# An Arginine, a Strand and a Helix: Reading a Nanobody Interface

The feature that stands out on this target is an arginine on a β-strand, its long, positively charged side chain within reach of a binder's loop. Beside it the strand offers its backbone for hydrogen bonding, and close by a helix presents a greasy face dotted with polar groups. A good binder has to satisfy all three.

The target is an Arm DNA-binding domain-containing protein from Bacteroidales; the sequence used here may be only one domain of it. The binder is a nanobody. Everything below, structures and outcomes alike, comes from computer prediction, not from experiment, and real binding could differ.

Target sequence: MATIKVKFRASSVEMKEGSLYYQVIHNRLARQVHTGYKLFPSEWDAGISEIVMDSGTEGGRRNYLLSVKTALAENLSRLRSIIAQQGCF

Starting nanobody: DVQLVESGGGLVNPGGSLRLSCAASGRTFSIKYVGWFRQAPGKEREFVVAIDRGGSTHDAVSLEGRFTISRDNAKNTVYLQINSLRPEDTAVYYCASTQFTFDDPAGAFWLYEYWGQGTLVTVSS

This is the structural model for those sequences.
């Protein structure tokens, strides 16, 4: 069974957005699947692995973060489906 | 959805060459990698080579550079040139594509979403 976790990697450049990725572990191999989505560190809670929005998050940024949450769930479901289909061989 | 169709397989003598084609249709704009894999009878599916959207290639080191991937964007077609063919290259060759990018495009066939039906390459002994 594959293990898939959403991870965040902060930029080494101060005040710059970091990257969201999936860590996929399957058949004793690990791969980092890139999402292309960027977050500021304040928008990620590593303890619960979730995107967070505070009262200062403005409409455009809020819409972006909500779209990222939706895309993450869809891509996670897709990744699980692909792996399950291939693992049946 | 993406559809992939391989062609160009056949019987060839050792030392010969073959060019396989992989024609893509459907949502081809979503493709991030196209890779070639092969599977010999009784063996696991093996990575051969991949090409990313930017044209960078990634090949299996064990194949000693005998396998070259290229792309014709106008035809939505990816090619696999196989040179210096050996009997151990006998296999069904598959092209596969994925919308995902990952840190190592080689080796993890279970991250490729769409697969062709395969084309058989037989190298006579």
């Amino acid at each position: 069974m594959a293990t898939i976790k959403v991870k965040f990697r902060a930029s080494s450049v101060e005040m710059k957005e970091g990257s969201l990725y999936y860590q996929v572990i399957h058949n004793r191999l690990a791969r980092q699947v890139h999402t292309g989505y960027k977050l500021f560190p304040s928008e990620w809670d590593a303890g619960i692995s979730e995107i967070v929005m505070d009262s200062g998050t403005e409409g455009g940024r809020r819409n972006y973060l909500l779209s990222v949450k939706t895309a993450l769930a869809e891509n996670l479901s897709r990744l699980r489906s692909i792996i399950a289909q291939q693992g049946c061989f | 959805d993406v559809q992939l169709v391989e062609s160009g397989g056949g019987l060839v003598n050792p030392g010969g060459s073959l060019r396989l084609s992989c024609a893509a249709s459907g949502r081809t704009f979503s493709i991030k990698y196209v890779g070639w894999f092969r599977q010999a009878p009784g063996k696991e599916r093996e990575f051969v080579v991949a090409i990313d959207r930017g044209g960078s290639t990634h090949d299996a080191v064990s194949l000693e550079g005998r396998f070259t991937i290229s792309r014709d964007n106008a035809k939505n077609t990816v090619y696999l040139q196989i040179n210096s063919l050996r009997p151990e290259d006998t296999a069904v060759y598959y092209c596969a594509s994925t919308q995902f990018t990952f840190d190592d495009p080689a080796g993890a066939f279970w991250l490729y979403e769409y697969w062709g039906q395969g084309t058989l390459v037989t190298v006579s002994s």

Residues are numbered sequentially along each chain, not by an antibody scheme. The arginine is the target's Arg31. Its strand neighbors Gln32, Val33 and His34 lie alongside the nanobody's third loop, CDR3, which makes the contacts discussed here. In the starting model, the binder's Phe100 sits against the target's helix residues Asn75, Arg78, Leu79 and Ile82, as well as Val33. Binder Asp104 forms a salt bridge with Arg31, and binder Glu113 forms one with Arg78. Binder Trp110 covers a patch that includes Val24, His26, Ile83 and Gln86.

Each variant below is compared with the parent sequence, meaning the best design up to that point.

## T101D and A108M

Two changes came together here. Thr101 paired backbone to backbone with the target's His34, while Ala108 made a small contact with Arg31. The variant is predicted to bind better than the parent sequence, and both changes were carried forward. Asp101 kept the backbone pairing and added side-chain contact with His34. Met108 still touched Arg31 and now reached Val24 too. Two backbone hydrogen bonds to Arg31, from binder residues Asp104 and Ala106, were lost. A likely reason for the net gain is methionine's longer, greasy side chain, though the pair was never split.

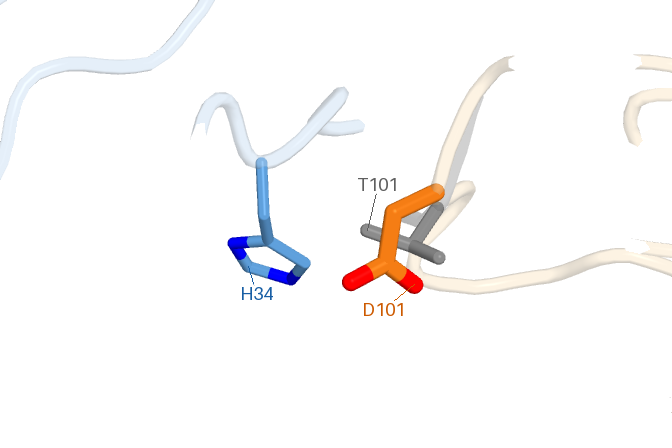
T101D and A108M, seen close up beside the target's His34, with the old side chain in gray, the new one in orange and the target in blue. Here and below, any dashes link polar atoms that lie close in one sampled model; the text counts only contacts that most of the models share.

## F102L and D103E

Phe102 rested on the target's Val33. Next to it, Asp103 paired with Gln32 through its backbone, and its side chain made a further hydrogen bond to Gln32's backbone. It also touched Arg31 and His34. With both residues changed, the model again expected better binding, and this variant became the new parent sequence. Leu102 stayed on Val33, and Glu103 kept both hydrogen bonds to Gln32 while giving up its contacts with Arg31 and His34. Elsewhere, some contacts with the helix were gained and some with Val24 were lost. That mixed picture doesn't explain the improvement, and neither change can be credited alone.

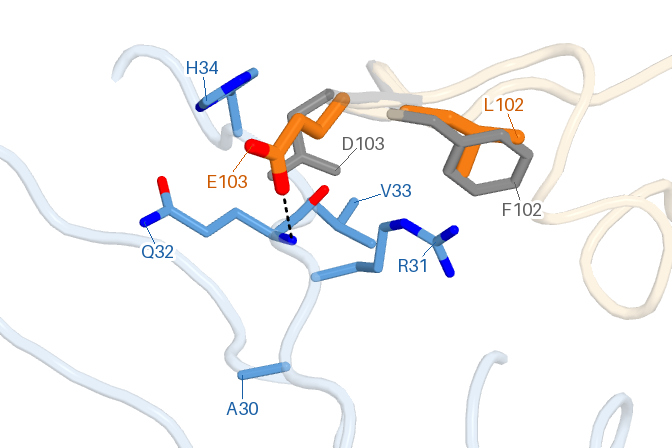
F102L and D103E along the target strand, with Ala30, Arg31, Gln32, Val33 and His34 drawn.

## D101S and E103D

This variant put serine in place of Asp101, which paired with His34 and lay against it, and returned position 103 from glutamate to aspartate. It is predicted to bind worse, so the parent sequence stayed as it was. Ser101 held on to the contacts with His34, and Asp103 kept its hydrogen bonds to Gln32 while touching Arg31 again. Leu102 lost its contact with Val33. With so much preserved, the contacts offer little explanation; the loss of a negative charge at position 101 may have contributed.

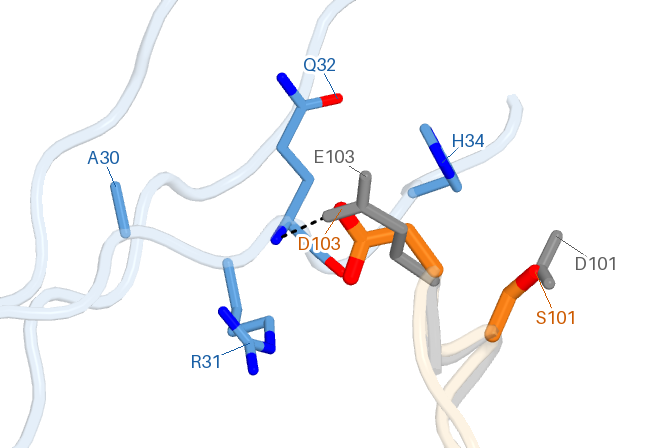
D101S and E103D beside the target's Arg31, Gln32 and His34.

## E103W and W110V

Here Glu103, with its paired hydrogen bonds to Gln32, became tryptophan, while Trp110, which lay over His26 and Gln86, became valine. Predicted binding was far worse, and neither change was kept. The model could not place the altered loop on the target with any confidence, so there are no new contacts to interpret. One plausible factor is that tryptophan lacks the acidic group glutamate used to reach Gln32's backbone, but the change at 110 may matter as much.

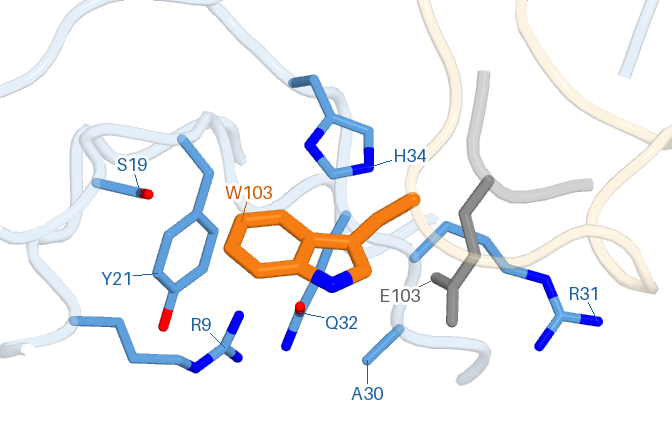
E103W near the target's Arg31, Gln32 and His34, with Tyr21 also drawn.

## F100E and L111A

Both changes fell on the side of the loop facing the helix. Phe100 nestled among Val33, Asn75, Arg78, Leu79 and Ile82, and Leu111 covered Leu79 and Ile83. The variant came out far worse in predicted binding, and the parent sequence was retained. Glu100 did find polar partners: a hydrogen bond to Asn75 and a salt bridge with Arg78. Ala111, however, only grazed Ile82. The probable lesson is that the new polar contacts did not make up for the greasy surface lost across the two positions.

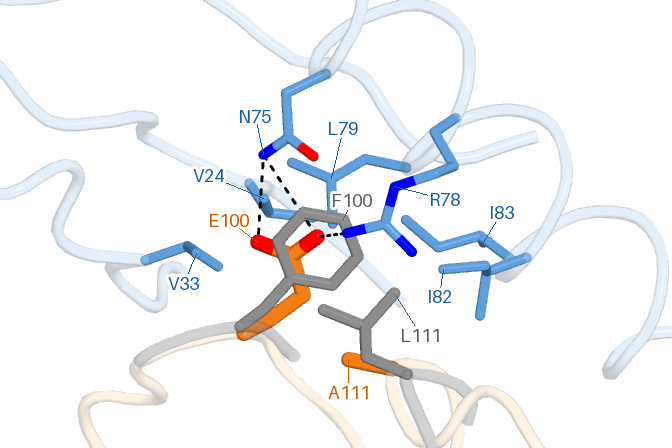
F100E and L111A against the target's helix, with Asn75, Arg78, Leu79, Ile82 and Ile83 among the residues drawn.

## W110H

This was a single change, so its effect can be read directly. Trp110 lay against His26 and Gln86. Replacing it with histidine left predicted binding about the same, and the change was not carried forward. His110 kept the contact with His26 but lost the one with Gln86, while Met108 regained Val24. Those shifts may roughly cancel out.

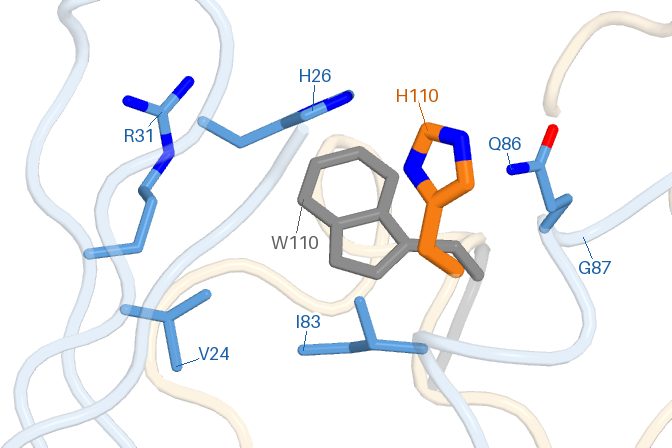
W110H near the target's Val24, His26 and Gln86.

## W110Y

The same tryptophan was changed again, this time to tyrosine. Binding is predicted to be better, and tyrosine joined the parent sequence. Tyr110 covered both Val24 and His26, and Met108 touched Val24 as well. In exchange, the contact with Gln86 and Leu102's contact with Val33 were lost. Tyrosine probably suits this patch because it is aromatic yet smaller than tryptophan, and it covered more here than histidine did.

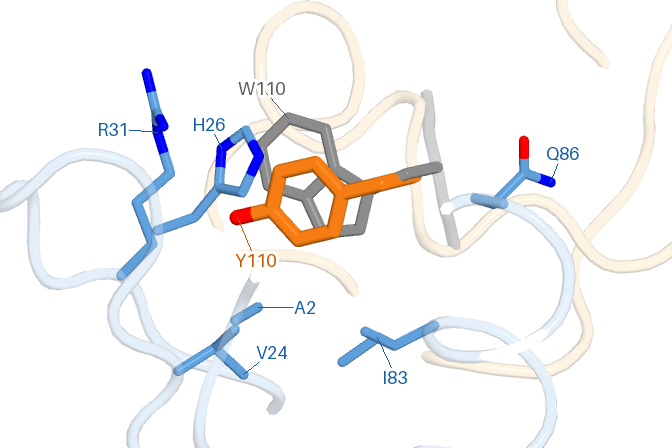
W110Y over the target's Val24 and His26, with Ile83 and Gln86 nearby.

## D101E and Y110G

Asp101, paired with His34, was lengthened to glutamate, and Tyr110, lying over Val24 and His26, was cut back to glycine. The model expected far worse binding, and the parent sequence held. Glu101 reproduced the contacts of Asp101. Gly110 offered only a backbone hydrogen bond to Gln86. The missing aromatic side chain is the likelier cause, although the two changes were not tested apart.

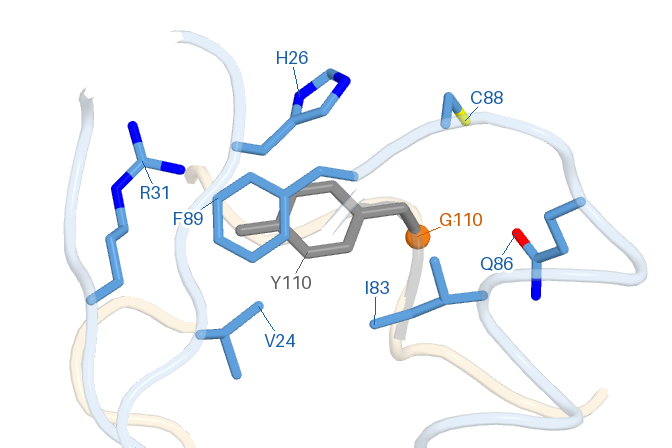
Y110G near the target's Val24, His26 and Gln86.

## E103S and Y110V

Glu103 held Gln32 through backbone pairing and a side-chain hydrogen bond, and Tyr110 again covered Val24 and His26. Changing them to serine and valine gave a variant that is predicted to bind worse, and it was set aside. Ser103 maintained both kinds of hydrogen bond to Gln32. Val110 made only glancing contact with His26 and several helix residues, including Ile83 and Gln86. Valine's small side chain seems a reasonable suspect, with some doubt left by the change at 103.

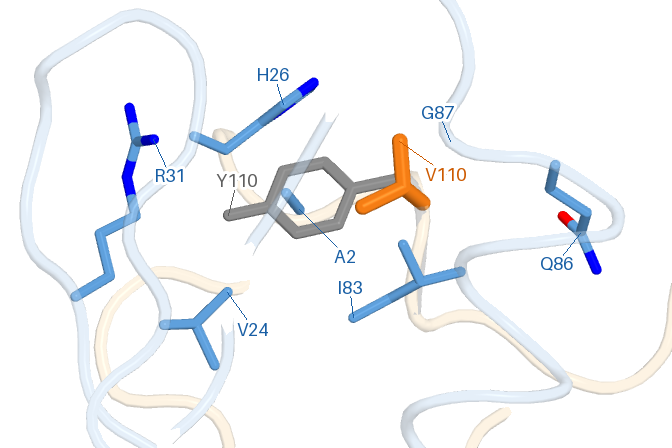
Y110V near the target's His26, Ile83, Gln86 and Gly87.

## L111F

Leu111, in contact with Leu79 and Ile83, was changed on its own to phenylalanine. Predicted binding was worse, so leucine stayed. Yet Phe111 touched more of the target than leucine had: Ile4, Val24, Val33, Leu79, Ile82 and Ile83. Meanwhile, Met108 and Tyr110 both lost their contact with Val24. The larger ring may have crowded out these neighbors, a reminder that more contacts at one position need not mean a better interface.

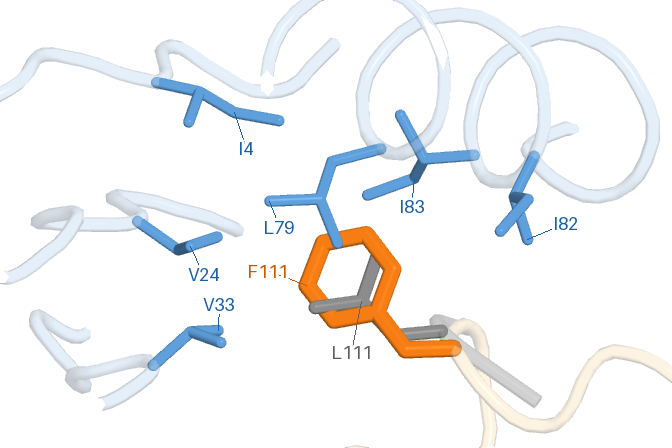
L111F among the target's Ile4, Val24, Val33, Leu79, Ile82 and Ile83.

## E103D and M108S

Glu103, bound to Gln32, was shortened to aspartate, and Met108, which spanned Val24 and Arg31, became serine. This variant too is predicted to bind worse, and neither change was adopted. Asp103 kept its hydrogen bonds and added contact with Arg31. Ser108 only brushed Arg31 and no longer reached Val24, and Tyr110 lost Val24 as well. Losing methionine's greasy reach is a likely part of the cost, but E103D may share in it.

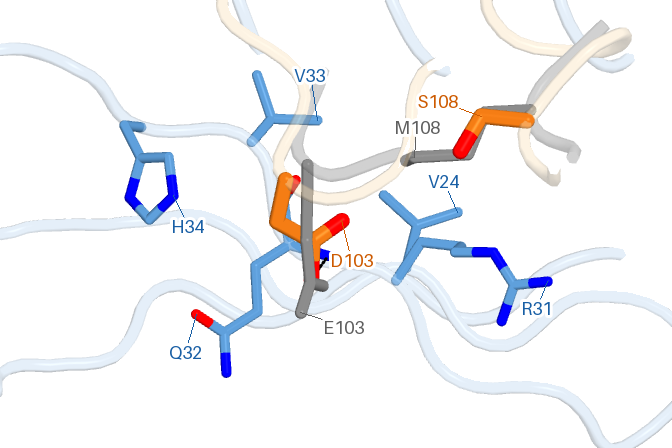
E103D and M108S near the target's Val24, Arg31 and Gln32.

## D101E and Y110L

Glutamate at 101 returned, this time with leucine replacing Tyr110 over Val24 and His26. The model scored the pair as worse than the parent sequence, which was left unchanged. Glu101 once more matched the contacts of Asp101 with His34. Leu110 touched His26 and Gln86 but not Val24. Leucine is greasy but not aromatic, which may be why it was a poorer fit.

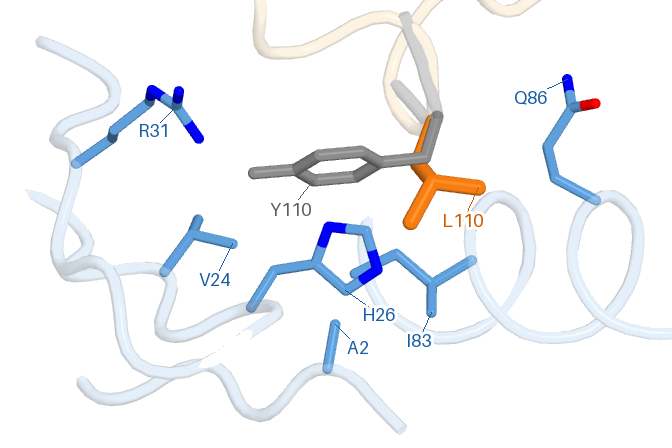
Y110L near the target's Val24, His26 and Gln86.

## D101I and Y112E

Asp101, with its pairing and side-chain contact at His34, became isoleucine. Tyr112, which only skimmed Ile82 and Gln86, became glutamate. Predicted binding was far worse, and the parent sequence remained. No reliable placement on the target emerged, so no contacts can be compared. Isoleucine removes a charge beside His34 and glutamate adds one near greasy Ile82; either could be responsible.

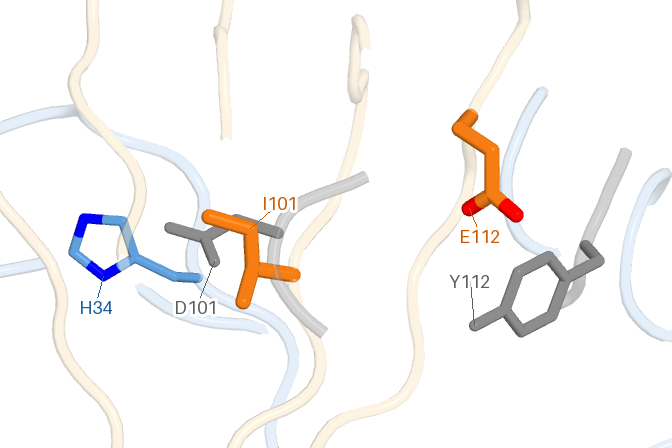
D101I and Y112E, with the target's His34 drawn.

## Y110R and Y112F

Tyr110, covering Val24 and His26, was changed to arginine, and Tyr112, at the edge of Ile82 and Gln86, to phenylalanine. The result is predicted to bind worse, and both tyrosines were kept. Arg110 turned to other partners, with its side chain hydrogen bonding to the backbone of Cys88 and lying against Phe89. Phe112 made the same slight contacts as before. Exchanging aromatic cover for a charged chain probably did the harm.

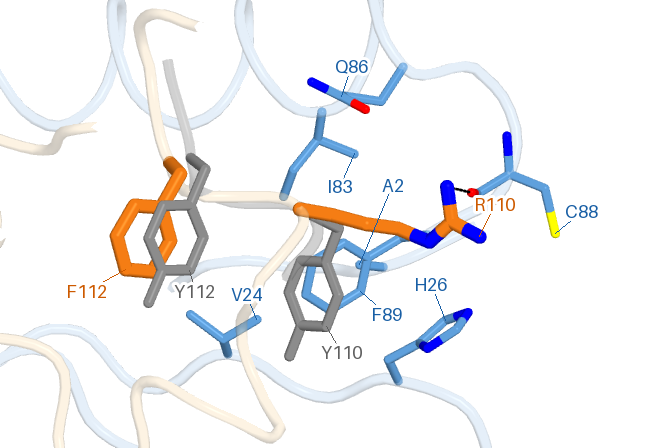
Y110R and Y112F near the target's Val24, His26, Cys88 and Phe89.

## D101I and Y110M

Isoleucine was tried again at 101, replacing the aspartate paired with His34, alongside methionine for the Tyr110 that covered Val24 and His26. Binding is predicted to be far worse, and nothing was carried forward. Ile101 lost the backbone pairing, leaving slight contact with Gln32, Val33 and His34, and Met110 had no lasting contact with the target. The loss of aspartate's charge may have played a part, but the model doesn't separate the two changes.

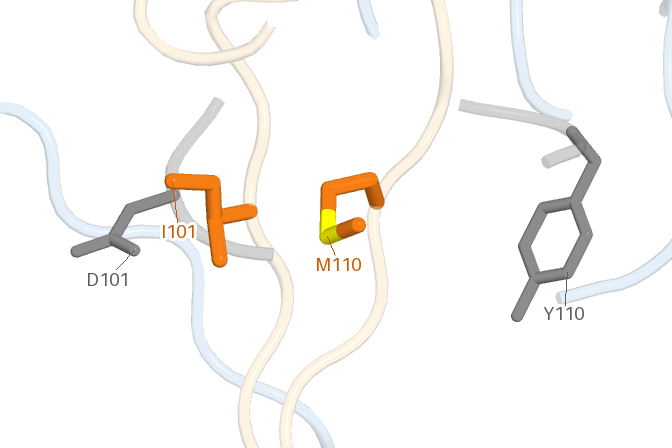
Y110M and D101I, with the old binder laid onto the new pose and no target residue close enough to be drawn.

## G107E

Gly107 just met Arg31. Changing it alone to glutamate left predicted binding about the same, and glycine was kept. Glu107 did form a salt bridge with Arg31 and lay against it. Since binder Asp104 already made a salt bridge with that arginine, a second acid may have had little to add.

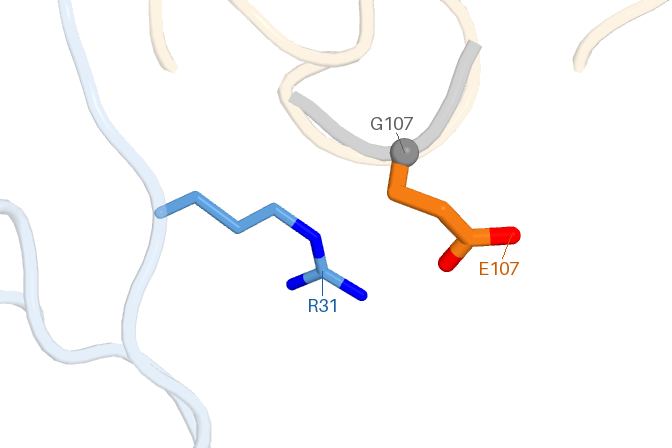
G107E beside the target's Arg31.

## The best design

The overall best is the parent sequence that emerged from W110Y. It carries T101D, F102L, D103E, A108M and W110Y, and is predicted to bind far better than the starting nanobody.

Final nanobody: DVQLVESGGGLVNPGGSLRLSCAASGRTFSIKYVGWFRQAPGKEREFVVAIDRGGSTHDAVSLEGRFTISRDNAKNTVYLQINSLRPEDTAVYYCASTQFDLEDPAGMFYLYEYWGQGTLVTVSS

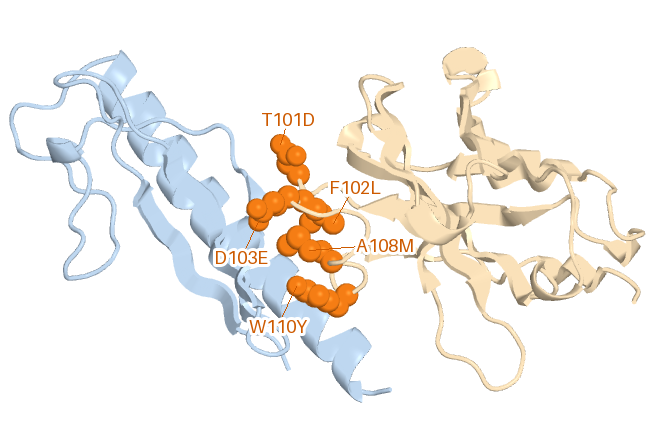
The whole final complex, with the target in pale blue, the binder in pale orange and the side chains that differ from the start as orange spheres.

## What this target wants from a binder

Along the strand, the predictions favor an acidic pair: aspartate at 101 beside His34 and glutamate at 103 on Gln32. Serine, glutamate and isoleucine at 101 all appeared in worse variants, as did aspartate, serine and tryptophan at 103, but always with a second change. Preserving the backbone pairing looks sensible, though it was not enough by itself. Leucine at 102 came in with Glu103 and has no separate proof.

Arg31 is met by Asp104, which was never varied; the extra acid at 107 brought no predicted gain. At 108, a long, greasy methionine is favored over alanine or serine, with the doubt that comes from paired changes.

Position 110 gives the clearest lesson. Tyrosine outdid tryptophan in a direct comparison, while histidine only matched tryptophan. Glycine, valine, leucine, arginine and methionine all belonged to losing pairs, so the predictions favor an aromatic side chain of moderate size over Val24 and His26.

Facing the helix, leucine at 111 is favored over the bulkier phenylalanine, and probably over alanine. Phenylalanine at 100 looks worth keeping, since glutamate there, paired with L111A, did badly despite its polar contacts. Glu113 and Tyr114, which engage Arg78 in the final model, were never varied. What to avoid, then, is giving up greasy cover for new polar contacts, or adding bulk that pushes neighboring side chains off the target.